# Antibody loops against a bacterial acyl carrier protein

The target was a bacterial acyl carrier protein: MTEEMIRKVLERNGRLLTPATELAADADLYRAGLSSQASVSVMLALEESFDIEFPDQLLRKSTFASIDAIRAALTELGVE

The starting antibody Fv, numbered sequentially along each chain, was: VH: EVQLVQSGAEVKKPGASVKVSCKASGYTFTDYIMHWVRQAPGQGLEWIGGIIAWAGYAFYRRKFQGRVTMTADTSTSTVYMELSSLRSEDTAVYYCARTLLPSEKGLDYWGQGTLVTVSS VL: DVQVTQSPSSLSASVGDRVTITCRSSQSVTGKAGKNQLSWYLHKPGKAPQLLIYEVSNRASGVPDRFSGSGSGTDFTLTISSLQPEDFATYYCQQEQIRLITFGQGTKVEIK

Structure prediction before any mutation:
């Protein structure tokens, strides 16, 4: 459920070269076409979708490197 | 050795803009957040905002929203802060300071400060 | 918005005295992994601020043992166990919220 929502956010906001539904959870999102600007859009959409705010320390480039990395950050923030 | 070197002092008239630079060295610039803090004469430290270097994503104290712009140039490891519509109360020393990630270590390195004087 | 208030605004003390400065936040601070993101800085005229304490109680590198921090919730304390001549300065506490940093108004410590 969390992963499905992450994939929807990536599909809508990530401007990826590959559909988010086809990416492995550990696939490198930057290699899949995620730009710095799109990363900000994804971050904001995740905050809205999960009703959270990313702390400054989690706004590292590595946090958005894969679906797995995003999910780990959300888990750290208490999202199931 | 970590260093943050800021541009020199500025004298401006009310209504003008100022752009202060902060050049970072001695660390991986894109792994960090750069903050800007100022101190007006006789006043305490006041946070203005910060920028996530890799993303170029800036966030500002509400008081400065609309008058401040922060940008980052990763090719030169330099952050810029531009403050527009200057007023006399904007006279202050402006500091850049970084947050070391995964640091929780506060603002561990500071620039030397840049005096901005706004006078008629 | 979070308000951070220091007490006292200023104090005078002699070399060797124990000095205590308090910092009160209008809202409980919660950082990453539940840790409080509260720091203390020393600032002398003409110099950049210097980090003394981070995460409530951790001394920054090179900071002498006479500086210590404590507290939880909304109430925090910086203690200088034996004041030295080089310790006259203004001290600031600083709280971090998500994309918001708030400084206390400062406490000026003057040596008698």
């Amino acid at each position: 459920m969390t992963e499905e929502m992450i994939r929807k956010v990536l599909e809508r906001n990530g401007r990826l070269l590959t559909p988010a539904t086809e990416l492995a959870a550990d696939a490198d999102l930057y290699r899949a076409g995620l730009s710095s600007q799109a990363s900000v859009s994804v971050m904001l959409a995740l905050e809205e979708s999960f009703d959270i705010e990313f702390p400054d320390q989690l706004l590292r480039k590595s946090t958005f490197a894969s679906i797995d990395a995003i999910r780990a950050a959300l888990t750290e923030l208490g999202v199931e | 050795e970590v260093q943050l070197v800021q541009s020199g002092a500025e004298v401006k008239k009310p209504g003008a803009s100022v752009k202060v630079s902060c050049k970072a060295s001695g660390y991986t610039f894109t792994d960090y957040i750069m903050h800007w803090v100022r101190q007006a004469p006789g006043q305490g430290l006041e946070w203005i905002g910060g920028i996530i270097a890799w993303a170029g994503y800036a966030f500002y104290r509400r008081k400065f929203q609309g008058r401040v712009t922060m940008t980052a140039d990763t090719s030169t490891s330099t952050v810029y802060m531009e403050l527009s519509s200057l007023r006399s109360e904007d006279t202050a020393v402006y500091y850049c300071a970084r947050t070391l990630l995964p640091s929780e270590k506060g603002l561990d390195y500071w620039g030397q400060g840049t005096l901005v004087t706004v006078s008629s | 918005d979070v308000q951070v208030t220091q007490s006292p605004s200023s104090l005078s003390a002699s070399v060797g005295d124990r000095v205590t400065i308090t910092c009160r936040s209008s809202q409980s601070v919660t950082g990453k992994a539940g840790k409080n993101q509260l720091s203390w800085y020393l600032h002398k005229p003409g110099k950049a601020p210097q980090l003394l304490i981070y995460e409530v109680s951790n001394r920054a590198s090179g900071v002498p043992d006479r500086f210590s921090g404590s507290g939880s919730g909304t109430d925090f304390t910086l203690t200088i166990s034996s004041l030295q001549p080089e310790d006259f300065a203004t001290y600031y506490c600083q709280q971090e919220q998500i994309r918001l940093i708030t400084f206390g108004q400062g406490t000026k410590v003057e040596i008698k």

Every structure and every effect on binding described here was a computational prediction, not a measurement.

## The light-chain loops

Round 1 tried light Ala33Phe in CDR-L1, and the predicted outcome for engagement of the target was an improvement. Alanine had made no lasting contact, whereas phenylalanine lay against target Pro55, Leu58, Glu76 and Leu77. The ring probably covered a largely nonpolar patch that a methyl group could not reach. The swap entered the parent sequence, the best design so far and the basis for the next round.

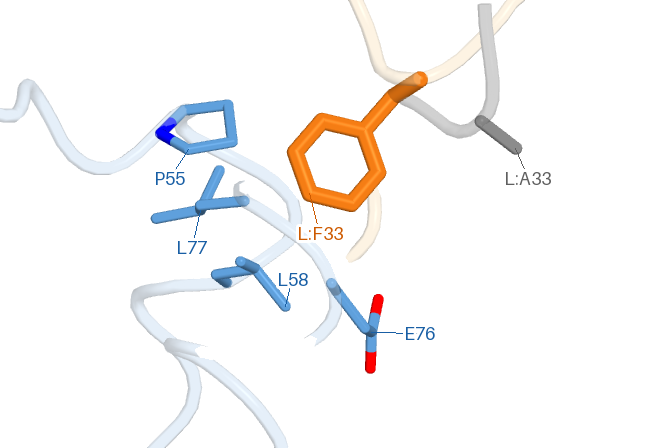
Light Ala33Phe, with the old side chain in gray, the new one in orange, and target Pro55, Leu58, Glu76 and Leu77 in blue. Throughout, dashed lines are the polar contacts of just the one model drawn; a bond that most other predictions lack is treated as absent in the text.

Round 2 gave the binder light Arg99His in CDR-L3, and the complex was predicted to be less stable. Arginine had formed salt bridges with target Glu47 and Glu53, made hydrogen bonds involving backbone atoms with target Phe54 and Asp56, and touched target Leu59. Histidine offered only a hydrogen bond to target Asp56. Shorter and mostly uncharged, it seemed poorly suited to this acidic surface, so arginine stayed.

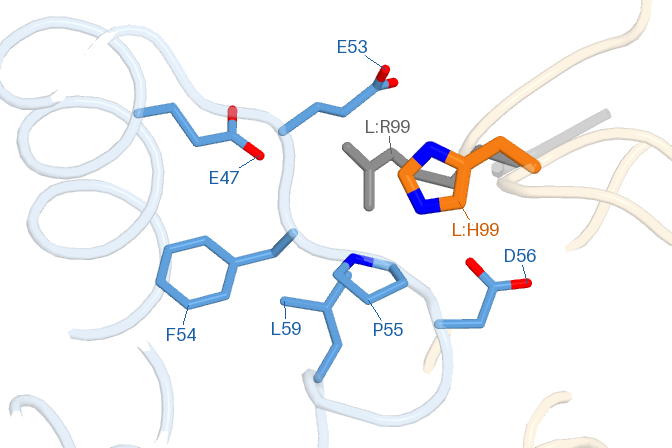
Light Arg99His beside target Glu47, Glu53, Phe54, Asp56 and Leu59.

## The heavy-chain loops around target Arg60

Introduced together in round 3, heavy Trp54Tyr and heavy Tyr57Met in CDR-H2 were a large setback for predicted binding. The tryptophan had rested against target Ser39, Arg60, Lys61 and Phe64, with hydrogen bonds to target Ser36 and the Leu59 backbone. Heavy Tyr57 had covered target Val40 and Met43. The variant could not be placed reliably, so its contacts were unknown and neither swap could be blamed alone. Both original rings were retained.

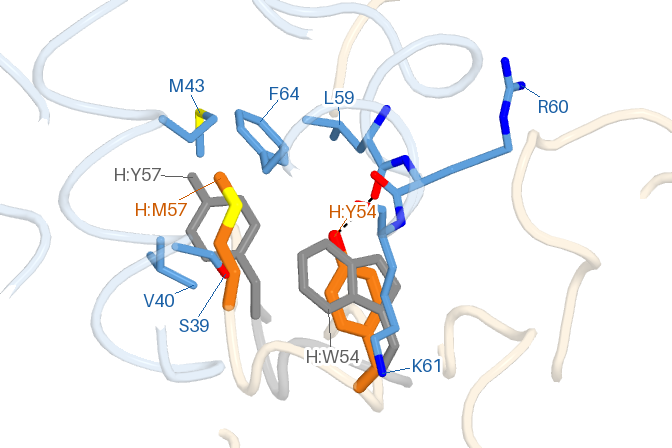
Heavy Trp54Tyr and Tyr57Met with target Ser39, Val40, Met43, Leu59, Arg60, Lys61 and Phe64.

In round 4, the heavy Pro102Ala variant in CDR-H3 was predicted to bind more tightly than the parent sequence. Proline had leaned on target Gln57. Alanine only grazed target Arg60, while heavy Glu104 gained contact with target Gln57. Removing the proline ring may have let the loop settle more favorably. Alanine was carried forward.

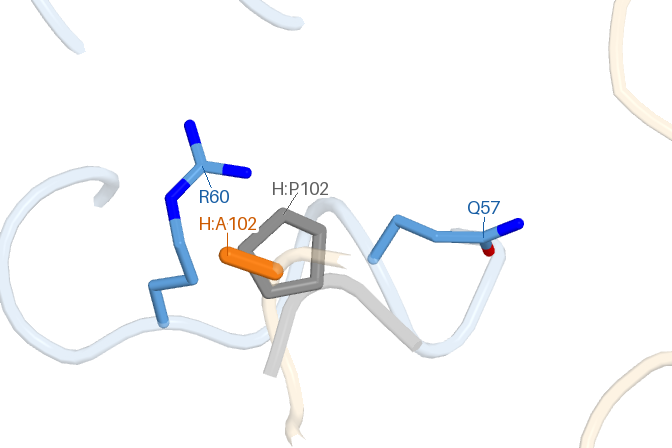
Heavy Pro102Ala near target Gln57 and Arg60.

Round 5 tried heavy Leu101Asn in the same loop, and the computed outcome for target engagement was a loss. Both side chains lay against target Arg60, but light Arg99 lost its salt bridge with target Glu53. Leucine probably matched the hydrocarbon stem of the target arginine better than a polar amide did, and it was retained.

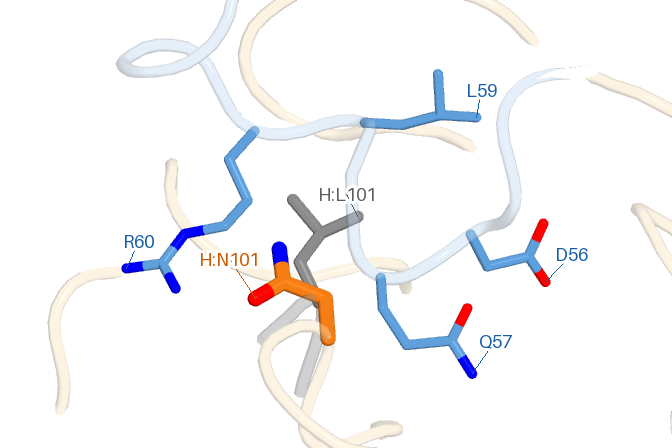
Heavy Leu101Asn with target Asp56, Gln57, Leu59 and Arg60.

With heavy Glu104Lys in CDR-H3 and light Lys32Arg in CDR-L1, the complex of round 6 was expected to be about as stable as before. The new lysine traded glutamate's hydrogen bond to target Gln57 for a salt bridge with target Asp56, and the arginine just brushed target Glu76. Other contacts appeared, including heavy Trp54 against target Leu59, while light Ile98 left target Phe54. The added contacts brought no clear net benefit, and neither swap was kept.

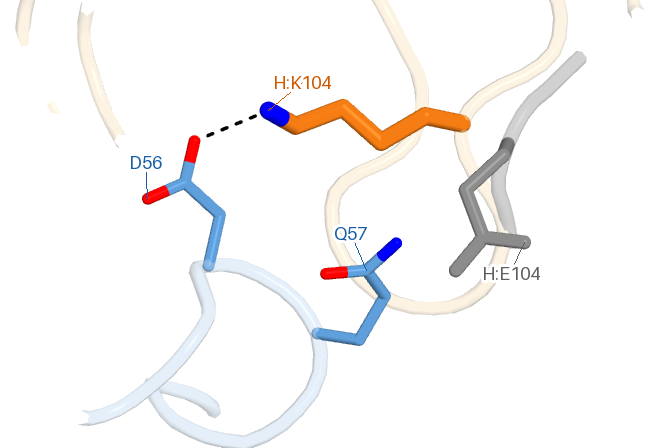
Heavy Glu104Lys beside target Asp56 and Gln57.

## CDR-H2 and its neighbors

Introduced in round 7, heavy Ile52Val and heavy Ala55Ser in CDR-H2 were an improvement for modelled binding. Valine preserved isoleucine's contact with target Leu59. Serine, like alanine, skimmed target Ser36 and Val40, and it also brushed target Ser39. Heavy Tyr57 now reached target Leu59, suggesting that the loop sat more snugly, although the contribution of each swap could not be separated. Both joined the parent sequence.

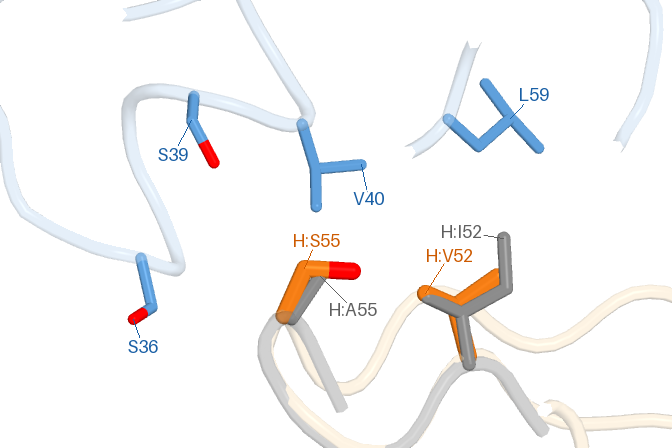
Heavy Ala55Ser and Ile52Val with target Ser36, Ser39, Val40 and Leu59.

In round 8, the variant with heavy Ile33Tyr in CDR-H1 and light Gln37Gly in CDR-L1 was predicted to bind far less tightly than the parent sequence. Tyrosine kept isoleucine's contact with target Asp56 and added a hydrogen bond to its backbone, while glycine gave up a faint contact with target Gln57. Heavy Leu101 left target Leu59, and light Phe33 gained target Glu76. These modest shifts did not explain so large a drop. Both swaps were discarded.

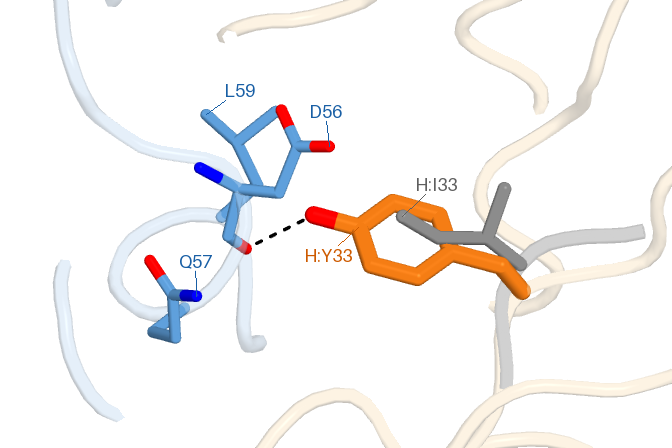
Heavy Ile33Tyr near target Asp56, Gln57 and Leu59.

The predicted outcome of heavy Ser55Ile, tried in CDR-H2 in round 9, was a large loss of target engagement. Serine had only skimmed the target helix carrying Ser36, Ser39 and Val40, whereas isoleucine pressed on Val40. Heavy Tyr57 lost target Leu59, although light Arg99 regained its salt bridge with target Glu53. The branched side chain may have crowded the loop, and serine stayed.

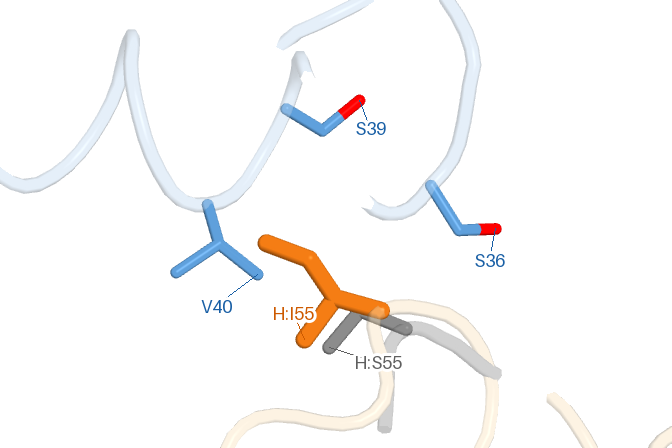
Heavy Ser55Ile facing target Ser36, Ser39 and Val40.

When the binder acquired heavy Ser55Tyr in round 10, the complex was computed to be far less stable. In place of serine's glancing contacts, the ring met target Ser36, Ser39, Val40, Leu59, Arg60 and Phe64, and hydrogen-bonded to the Arg60 backbone. Together with isoleucine, this suggested that the position suited a small residue, however many contacts a large one could make. The parent sequence was unchanged.

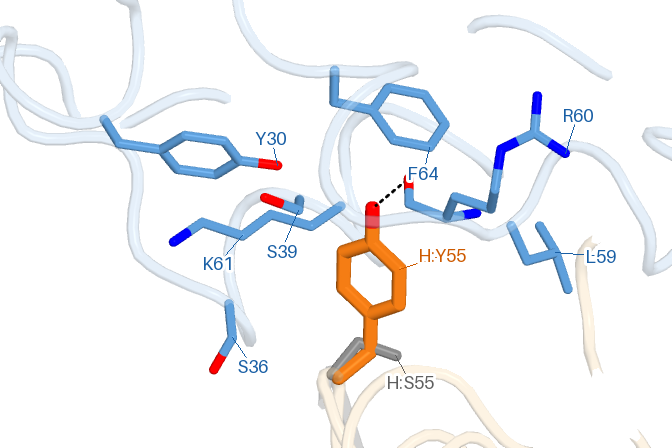
Heavy Ser55Tyr among target Tyr30, Ser36, Ser39, Leu59, Arg60, Lys61 and Phe64.

## Around target Asp56, Gln57 and Leu59

Brought in together in round 11, light Phe33Tyr in CDR-L1 and light Glu96Asn in CDR-L3 improved predicted binding. Tyrosine kept the ring against target Pro55 and Leu77, though here it lacked phenylalanine's contacts with target Gln57 and Leu58. Glutamate had held a negative charge near target Asp56, which the neutral asparagine merely grazed. Relief of that repulsion was a plausible cause, but neither swap was tested alone. Both were carried forward.

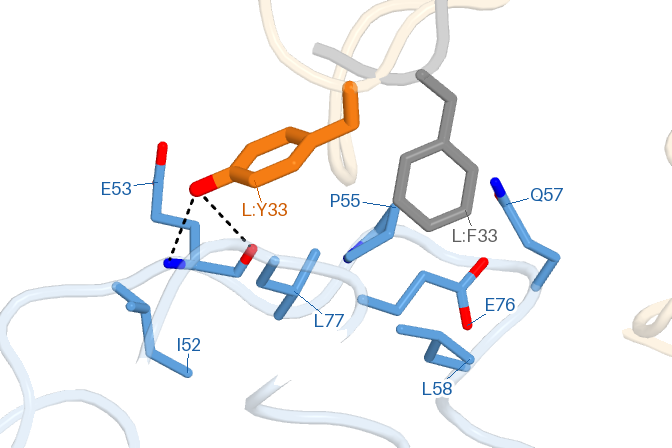
Light Phe33Tyr with target Pro55, Gln57, Leu58, Glu76 and Leu77.

Taken alone, heavy Ala102Thr in round 12 gave a variant expected to bind about as tightly as the parent sequence. Alanine had scarcely reached target Gln57 and Arg60, whereas threonine sat against Arg60. Light Lys32 also gained a salt bridge with target Glu76, and light Tyr33 met target Gln57. The tie suggested that the earlier gain at this CDR-H3 position came more from losing proline than from alanine itself. Alanine remained.

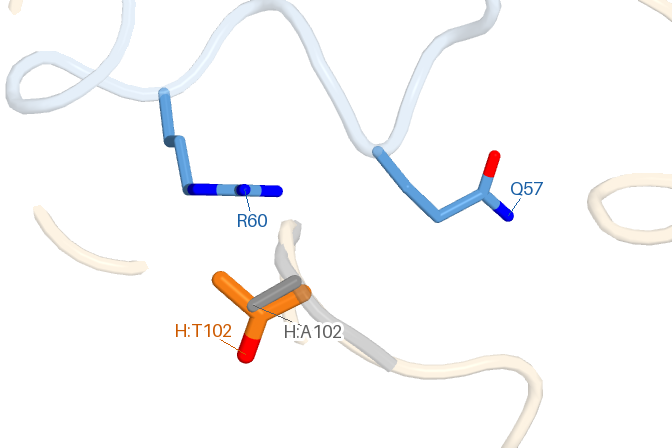
Heavy Ala102Thr near target Gln57 and Arg60.

Round 13 combined heavy Val52Lys in CDR-H2 with heavy Glu104Tyr in CDR-H3, and the modelled outcome was a large loss of engagement. The binder adopted a different pose. Where valine had touched target Leu59, lysine formed a salt bridge with target Asp51 and a hydrogen bond to the backbone of target Glu48. Tyrosine removed the negative charge near target Asp56 but found no stable partner. Placing a charge at a nonpolar contact may have displaced the binder, though the pairing left this uncertain. Neither swap was kept.

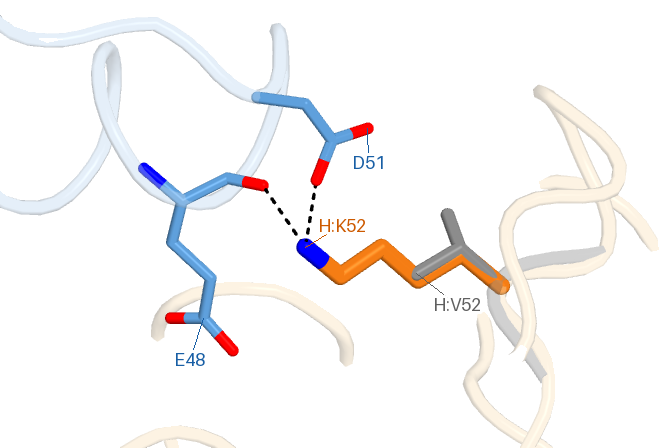
Heavy Val52Lys with target Glu48 and Asp51, the old binder laid onto the new pose.

With heavy Glu104Pro in round 14, the complex was predicted to be more stable. Glutamate had sat near the like charge of target Asp56, whereas proline rested on target Gln57. Light Tyr33 gained packing and a backbone hydrogen bond with that glutamine, and light Lys32 formed a salt bridge with target Glu76. Losing the charge probably helped, but lysine and tyrosine had brought no gain in their paired swaps, so proline's shape may also have mattered. It joined the parent sequence.

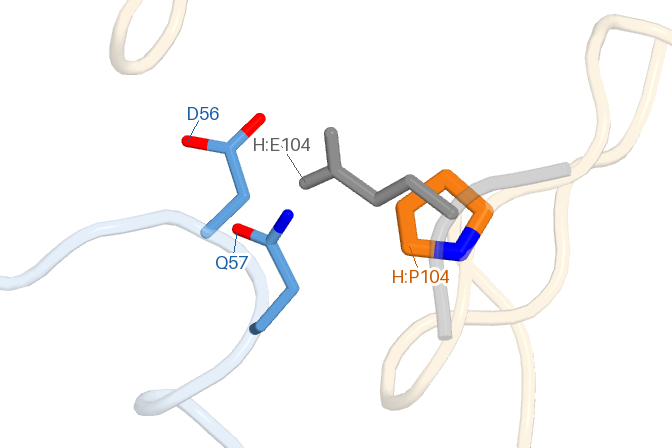
Heavy Glu104Pro beside target Asp56 and Gln57.

Introduced into CDR-H2 in round 15, heavy Val52Tyr and heavy Ser55Tyr were a setback for predicted binding. Heavy Tyr52 kept valine's contact with target Leu59 and hydrogen-bonded to target Asp56. Reaching beyond serine, heavy Tyr55 lay against target Ser39, Val40, Leu59 and Phe64 and hydrogen-bonded to the Leu59 and Arg60 backbones. Meanwhile heavy Trp54 lost target Ser39, Arg60 and its hydrogen bond to Leu59, suggesting that neighboring rings competed for one surface. Both swaps were dropped.

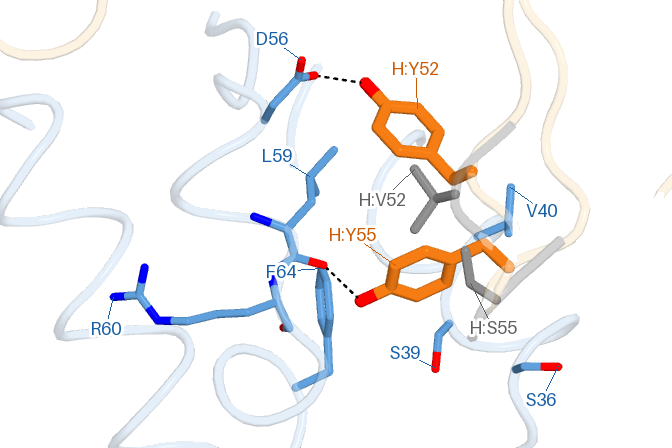
Heavy Ser55Tyr and Val52Tyr with target Ser39, Val40, Asp56, Leu59, Arg60 and Phe64.

## The interface as a whole

The best design came from round 14 and was predicted to bind far better than the start. It carried heavy Ile52Val, Ala55Ser, Pro102Ala and Glu104Pro, with light Ala33Tyr and Glu96Asn.

Its sequence was: VH: EVQLVQSGAEVKKPGASVKVSCKASGYTFTDYIMHWVRQAPGQGLEWIGGIVAWSGYAFYRRKFQGRVTMTADTSTSTVYMELSSLRSEDTAVYYCARTLLASPKGLDYWGQGTLVTVSS VL: DVQVTQSPSSLSASVGDRVTITCRSSQSVTGKYGKNQLSWYLHKPGKAPQLLIYEVSNRASGVPDRFSGSGSGTDFTLTISSLQPEDFATYYCQQNQIRLITFGQGTKVEIK

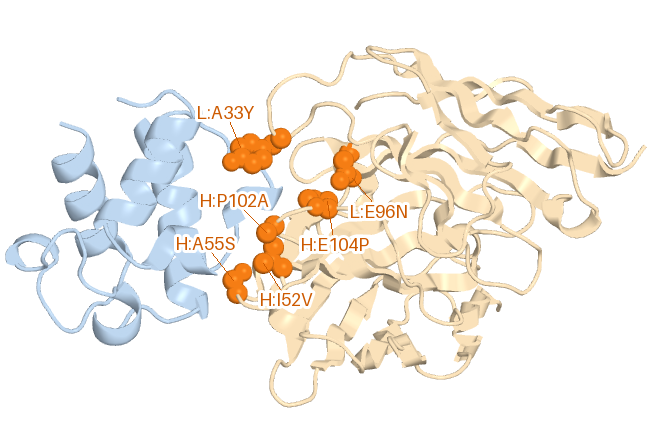
The final complex, with the target in pale blue, the binder in pale orange and the side chains that differ from the start as orange spheres.

On the heavy chain, the predictions favored aromatic Trp54 and Tyr57 against the target surface formed by Ser36, Ser39, Val40, Met43, Leu59, Arg60 and Phe64. Nonpolar heavy Val52 and Leu101 supported them around target Leu59. The preferred loops had a small residue at heavy 55, alanine or threonine at heavy 102, and proline at heavy 104 against target Gln57.

On the light chain, they favored an aromatic ring at position 33 over target Pro55, and the long, positive Arg99 reaching target Glu47. Light Ile98 against target Glu53 and Pro55, and light Lys32 paired with target Glu76, completed the interface.

The predictions disfavored bulk at heavy 55, a polar amide at heavy 101, histidine at light 99, and replacing heavy Trp54 and Tyr57 together. Less certainly, they argued against a charge at heavy 52 and acidic side chains near target Asp56. Added contacts alone were a poor guide to predicted binding.